Side-chain swaps in a minibinder against a DUF3786 domain-containing protein

The target is a DUF3786 domain-containing protein: MEGQNMKESIGEIIESAKELFKSKGWGRNPQEINKIGCSWFAMTIAYEIGDEATLQESSDVDGDDILTPHMWVIYKNKCYDAETPDGVDDYLELPIFKRMKKRDLKKFMEKRKKVSPKNNK

The starting minibinder, and first working design, is: SRRLSERFLVSGFSMAIRRLRQGRYRVLDILSSPPFRDLIAEIAEIGGLDPEEVLEAIERAYEENPDRVIEVLEALEEAARARL

Backbone model:
């Protein structure tokens, strides 16, 4: 039966991708990967996870360029990146965004409230 | 291992091409990404192709019509996957 889905767990996929990136000099650790190679990292793990994974990036949710530029994977309603193998429920909980200045993060959160579902009606 | 590493490299490459075809990326977004030249060289080697010739083909395609770059990348992907 070809449909066994003997895929690695998402944790195993992320670990393998981190090892690859380290071996190529594209980030010695997860923080560095997120700084210099986050888009290629996210694309790699999203493809390996398969059909249910999607990619999201700062430009998808941030029309005013307040957020640090970043790309991450959404899978089963959790957000993943090189620093976040266990996933978080809100992309704003990703470490790269939590390291932003509090004023900038607050500004983004206030804008997200203003432009989210009400404006897309 | 080398085989796992090669699979993952091609996986990232395949996703980038998918995003180009979906209109989520522009060709310039891929060409300007930091590891692009290293990645293309690695993918070419996996596919049994000369990395310098592949990079030159990409450059020529971009000069003619940036959308032609996607066709070159797809051909490269096909060559690499045939040898995984």
């Amino acid at each position: 039966m070809e449909g066994q889905n003997m895929k690695e767990s998402i944790g195993e996929i992320i670990e393998s991708a981190k090892e690859l990136f380290k071996s190529k000099g594209w980030g010695r650790n997860p923080q560095e990967i997120n700084k210099i190679g986050c888009s290629w990292f996210a694309m790699t793990i999203a493809y390996e996870i398969g059909d249910e994974a999607t990619l999201q990036e700062s430009s998808d949710v941030d029309g005013d360029d307040i957020l640090t530029p970043h790309m991450w994977v959404i899978y089963k309603n959790k957000c993943y990146d090189a620093e976040t193998p266990d996933g978080v429920d809100d992309y704003l909980e990703l470490p790269i965004f939590k390291r932003m200045k509090k004023r900038d993060l607050k500004k983004f959160m206030e804008k997200r409230k203003k432009v989210s579902p009400k404006n897309n009606k | 291992s080398r085989r796992l590493s090669e699979r993952f490299l091609v996986s990232g490459f395949s996703m980038a091409i998918r995003r180009l075809r979906q209109g989520r990326y522009r060709v310039l977004d891929i060409l300007s990404s930091p590891p692009f030249r290293d990645l293309i060289a690695e993918i070419a080697e996996i596919g049994g192709l000369d990395p310098e010739e592949v990079l030159e083909a990409i450059e020529r395609a971009y000069e003619e019509n940036p959308d032609r770059v996607i066709e070159v990348l797809e051909a490269l992907e096909e060559a690499a996957r045939a040898r995984l």

Nothing here is measured in a lab: every structure and every effect is a computed prediction.

The first variant is R18Q+E42K. The binder's R18, in helix 1, rests against target Y47, while E42, in helix 3, forms a salt bridge with target K24. The calculation strongly disfavors the pair and finds no reliable binding mode. Placing a lysine opposite K24 may turn attraction into repulsion, though the swaps cannot be judged separately.

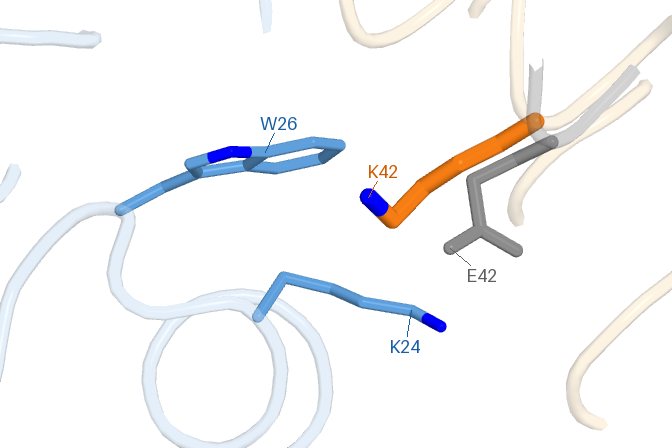
E42K, overlaid on the earlier pose near target K24 and W26, with the old side chain gray, the new one orange and target residues blue. Only one of the repeated predictions is pictured each time, with dashes for its possible hydrogen bonds; the text goes by what most predictions agree on, which may be fewer bonds.

In L9S+R81Y, the helix 1 leucine being replaced lies against target L20 and W26, and the helix 5 arginine hydrogen-bonds to target Y47. This variant scores far below the working design. Y81 keeps the hydrogen bond, but S9 only grazes the target, and several contacts elsewhere disappear. Serine is probably too small and polar for this hydrophobic patch.

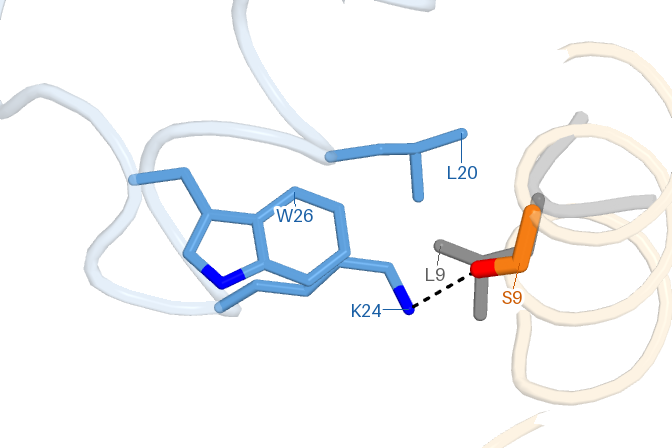
L9S with target L20, K24 and W26.

S14A+R19Y alters helix 1, where S14 touches target Y47 and R19 lies across target M43 and L55 while pairing with E57. It is predicted to destabilize the complex greatly. A14 still meets Y47, but Y19 retains only L55. A rigid ring may fit poorly where a flexible chain lay.

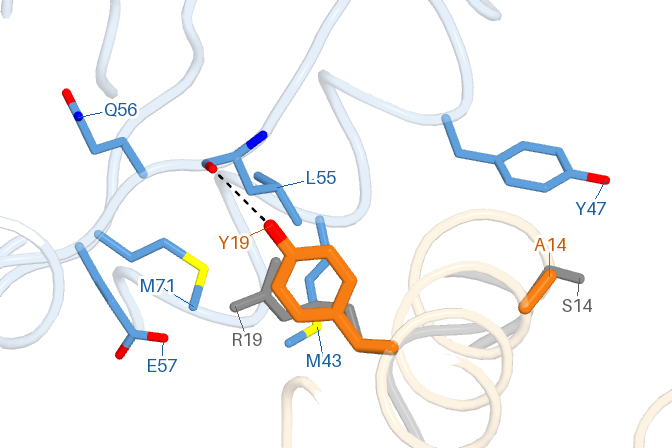
R19Y and S14A with target M43, Y47, L55 and E57.

R7H+G12L replaces two more helix 1 residues: R7, salt-bridged to target E8 and E48, and G12, which just brushes target W40, M43 and T44. A much weaker binder is expected. H7 makes neither bridge, L12 presses on W40 and M43, and the binder shifts, pulling its F8 off target I13, S16 and A17. Lost charge pairing and crowding could both contribute.

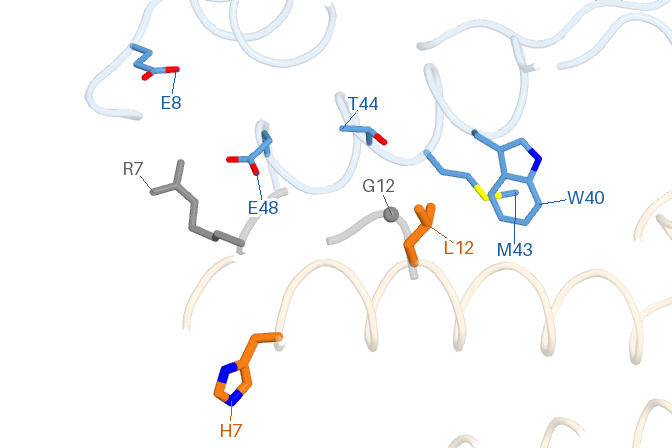
G12L and R7H with target E8, W40, M43, T44 and E48.

R7K+D38E keeps both charges while changing the doubly bridged R7 and the helix 3 aspartate that leans on target W26. The result falls far below the working design. E38 hydrogen-bonds to W26, but K7 bridges only to target E48, and binder F8 loses target I13. Arginine's broad charged group may span two glutamates better than lysine's single amine.

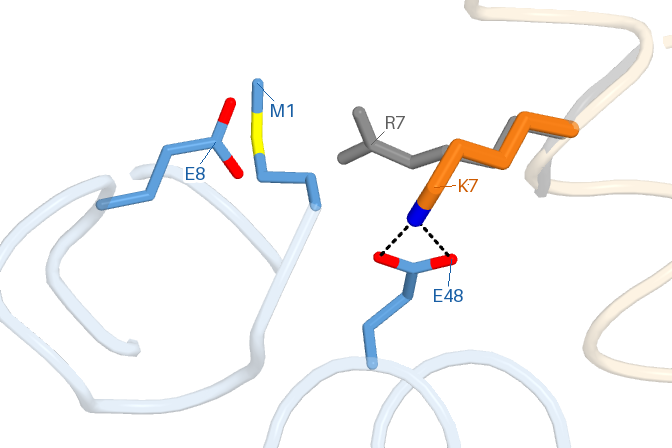
R7K with target E8 and E48.

L9F+D38E changes two binder residues that touch target W26, with L9 also reaching L20. The calculation heavily disfavors it, and no dependable pose emerges. Phenylalanine may be too bulky here, but D38E, now present in two poor variants, could equally be responsible.

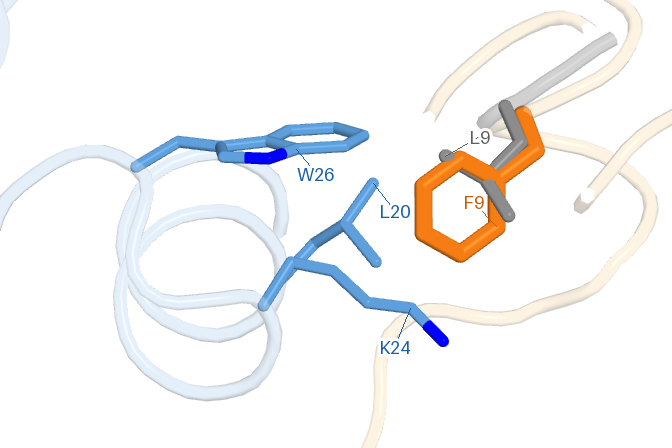
L9F overlaid on the earlier pose, with target L20, K24 and W26.

Next comes S11W+R18V. Both original helix 1 residues contact target Y47, and S11 also hydrogen-bonds to target E48. The variant scores far lower, and its placement is uncertain. Tryptophan cannot reproduce the small hydroxyl's geometry and plausibly overfills the space.

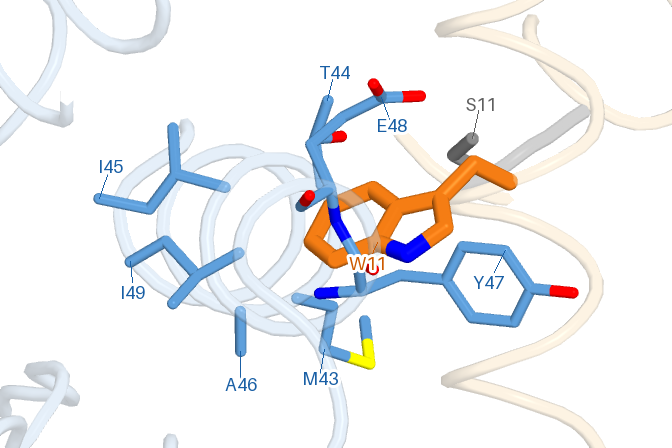
S11W overlaid on the earlier pose, with target residues including Y47 and E48.

F8Y+L39K involves F8 of helix 1, nestled among target I13, S16, A17, T44 and E48, and L39 of helix 3, set against target W26 and W40. It is expected to be a weaker binder. Both new residues keep those contacts and Y8 adds a hydrogen bond to target E8, though binder L9 leaves target L20. The cost may come from putting polar groups into largely nonpolar surroundings.

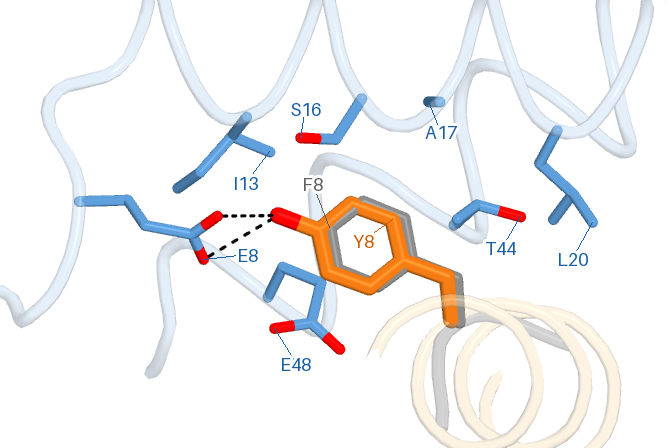
F8Y with target E8, I13, S16, A17, T44 and E48.

S11D+R19A removes the serine bonded to target E48 and the arginine spanning target M43, L55 and E57. The predicted destabilization is large. The binder adopts another pose, with D11 skimming target S39 and A19 on target P69. In the original arrangement, aspartate would likely repel E48, and alanine would fall short of L55.

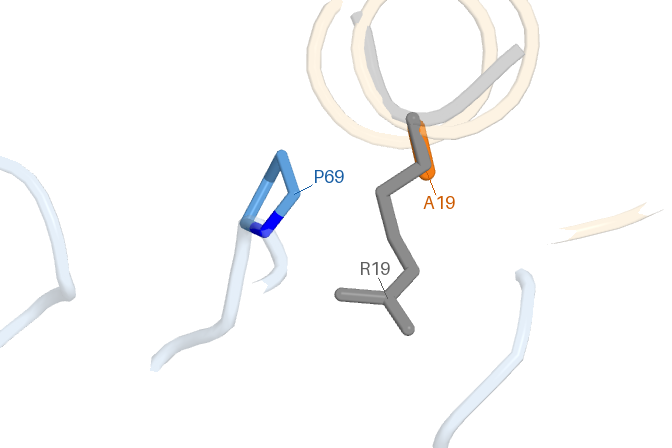
R19A with target P69, the old binder overlaid on the new pose.

In P34A+R81E, the loop proline lightly touches target I36, and R81 packs and hydrogen-bonds with target Y47. This pair is strongly disfavored by the calculation, leaving no trustworthy pose to explain why. Possibly the loop needs proline's stiffness, or a new negative charge sits badly near the target's acidic residues.

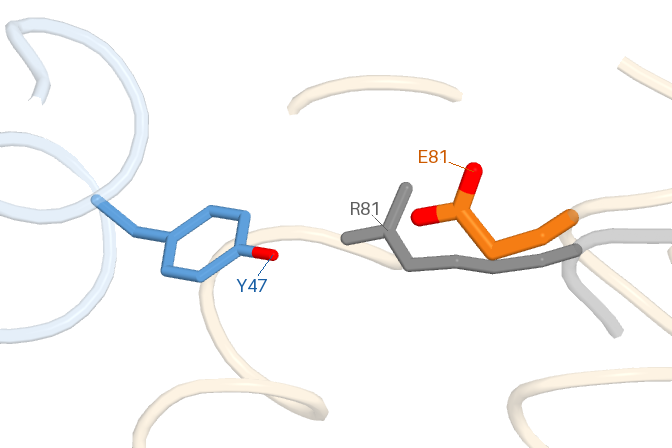
R81E with target Y47.

R7Y+L9I revisits the arginine between target E8 and E48 and the leucine on target L20 and W26. It scores far below the working design. Y7 scarcely reaches E48, and I9 holds L20 but misses W26. Losing the salt bridges probably hurts, and isoleucine's earlier branching may shorten its reach.

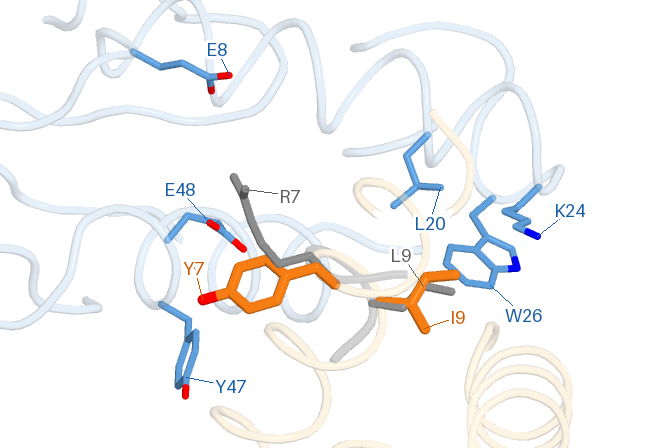
L9I and R7Y with target E8, L20, W26 and E48.

Q22R+P35L changes a helix 1 glutamine with no lasting target contact and a helix 3 proline lying on target W26 and W40. The variant is predicted to stabilize the complex and becomes the working design. R22 makes no lasting contact either, while L35 keeps both tryptophans. Binder E42 gains contact with W26, although R81 stops packing against target Y47. Leucine's larger nonpolar side chain may suit the aromatic surface, but neither swap is tested alone.

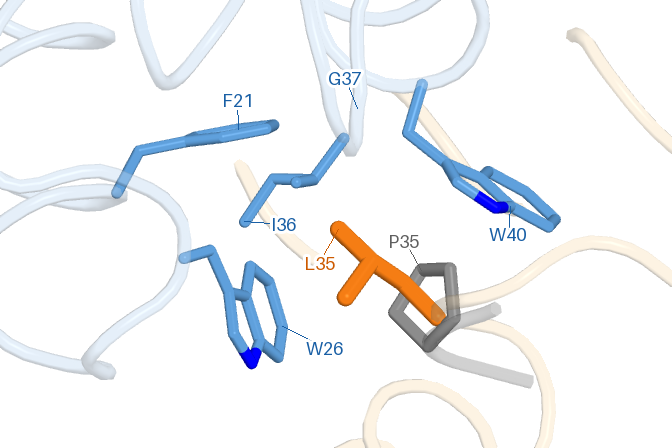
P35L with target F21, W26, G37 and W40.

On this new background, R19M+L39I replaces the arginine on target M43, L55 and E57 and the leucine on target W26 and W40. The calculation favors it, so both swaps are carried forward. M19 touches only L55, I39 retains both tryptophans, and binder L35 now reaches target F21, while binder Y25 leaves M43. The E57 bridge thus appears dispensable. Methionine may supply a flexible nonpolar reach that tyrosine and alanine lack, or the gain may come from closer packing around helix 3.

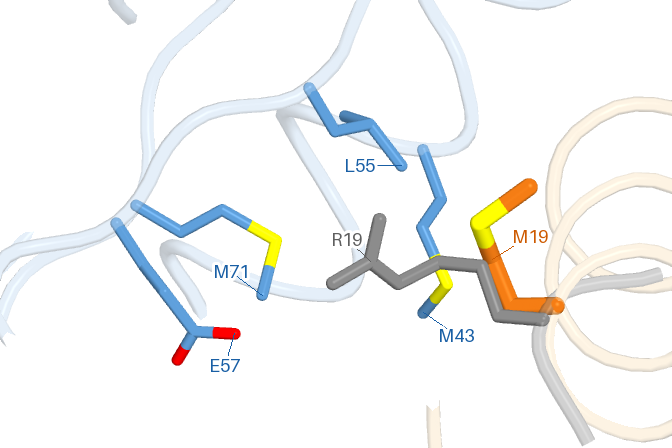
R19M with target M43, L55 and E57.

F8W+E42K enlarges the ring seated beside target I13, S16 and A17 and reverses the charge paired with target K24. A far weaker binder is expected. The pose changes, W8 lands on target M43 and Y47, and K42 has no stable partner. Tryptophan may not fit the pocket, and repulsion from K24 would be consistent with both E42K variants.

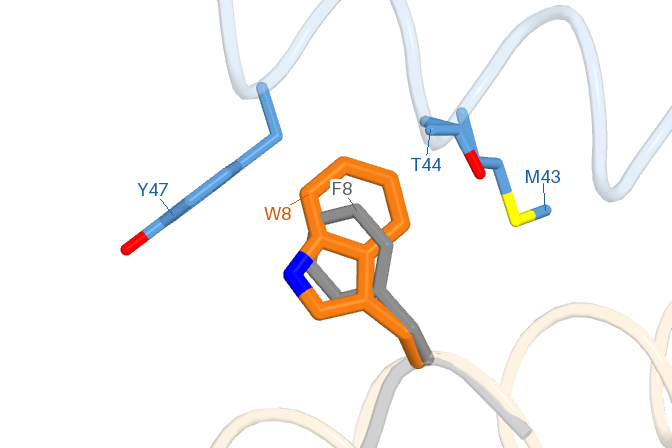
F8W with target M43, T44 and Y47, the old binder overlaid on the new pose.

R24K+D38V concerns a binder loop arginine bridging target E57 and D60, and the aspartate that now both packs and hydrogen-bonds with target W26. It scores about level with the working design, which stays in place. K24 of the binder keeps only the D60 bridge, and V38 still lies against W26. The two lost polar links seem to matter little, unless the swaps offset each other.

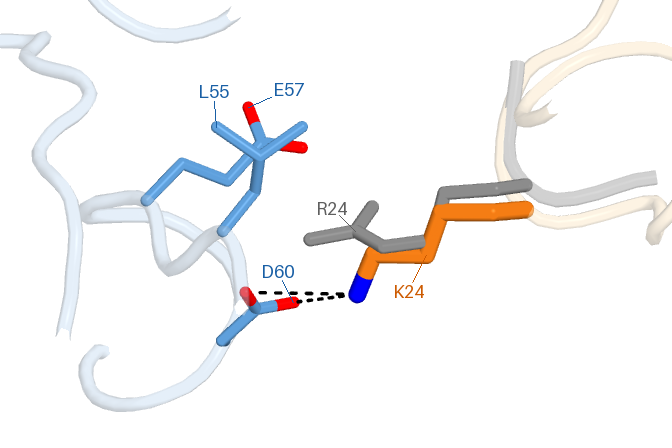
R24K with target L55, E57 and D60.

S11W+R18K again changes two neighbors of target Y47, including the serine bonded to target E48. It is predicted to be strongly destabilizing, and no convincing pose is found. Because the charge at position 18 is preserved this time, suspicion falls more heavily on the bulk of W11.

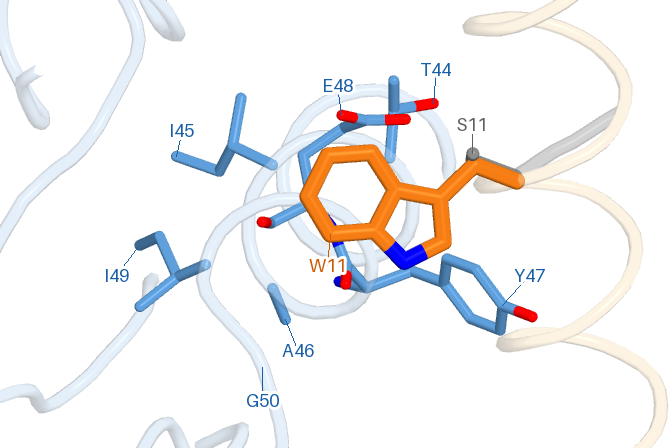
S11W overlaid on the earlier pose, with target residues including Y47 and E48.

R18L+R81L exchanges two arginines at target Y47, the first packed against it and the second hydrogen-bonded. The calculation shows essentially no change, and the swaps are not kept. L18 maintains the packing, while L81 has no persistent contact. Neither arginine appears essential, which suggests that the earlier losses involving them arose from the partner swaps or the particular replacements.

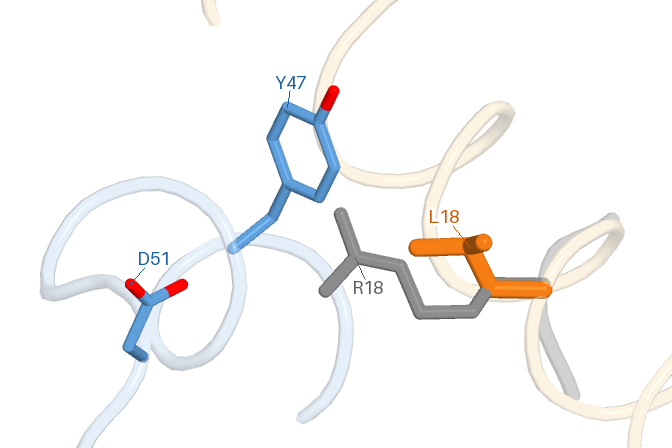
R18L with target Y47 and D51.

S14W+R18F puts aromatic rings at two helix 1 positions that touch target Y47. This variant scores below the working design. W14 contacts Y47, but F18 does not settle on the target, and the binder loses its R81 hydrogen bond and the contact from I30 to target W40. Two large rings a helical turn apart may crowd the site.

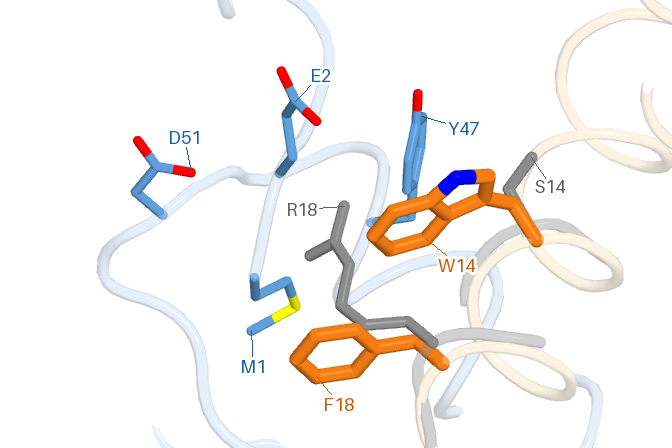
S14W and R18F with target Y47 and D51.

L4A+A16F alters L4, which grazes target S16, and A16, which fits against target W40 and M43, both in helix 1. The calculation disfavors it by a wide margin. A4 loses touch with the target. F16 keeps both neighbors, but binder I30 and S33 lose their hold on W40, and R7 loses target E8. The ring probably wedges apart surfaces that alanine lets meet.

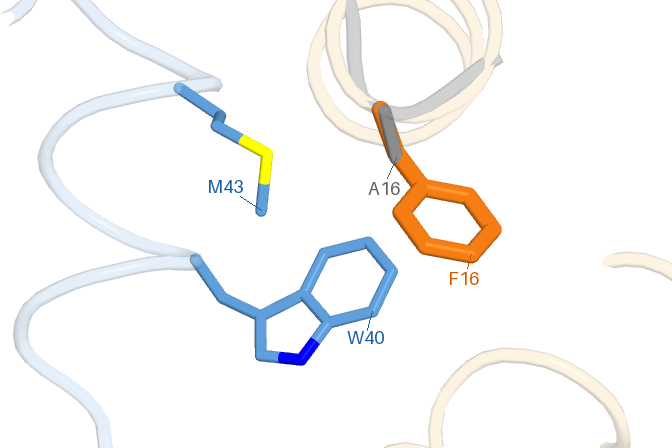
A16F with target W40 and M43.

The best design overall carries R19M+Q22R+P35L+L39I and scores far above the start, with a confidently predicted interface: SRRLSERFLVSGFSMAIRMLRRGRYRVLDILSSPLFRDIIAEIAEIGGLDPEEVLEAIERAYEENPDRVIEVLEALEEAARARL

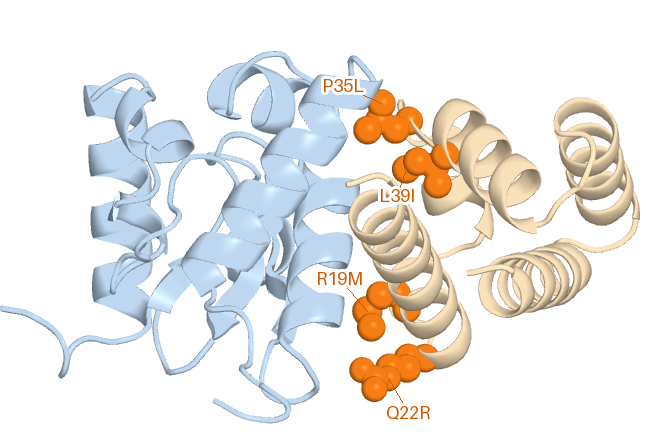
The final complex, with the target pale blue, the binder pale orange and side chains that differ from the start as orange spheres.

Because swaps always come in pairs, preferences at single positions remain inferences. For this target, the predictions favor a hydrophobic core on binder helix 1: phenylalanine at 8 beside target I13 and A17, leucine at 9 on target L20 and W26, and flexible methionine at 19 on target L55. Binder M15, never varied, also covers target M43, A46, Y47 and L55. On helix 3, they favor aliphatic side chains at 35 and 39 against target W26 and W40. Small residues appear best at binder positions 11, 12 and 16, with serine at 11 bonding to target E48.

The predictions also favor arginine at binder position 7, between target E8 and E48, and glutamate at 42, opposite target K24. Binder positions 18, 24, 38 and 81 accept some replacements, though not all. The changes to avoid are added bulk at the tight positions, polar groups in the hydrophobic patches, and like charges facing each other across the interface.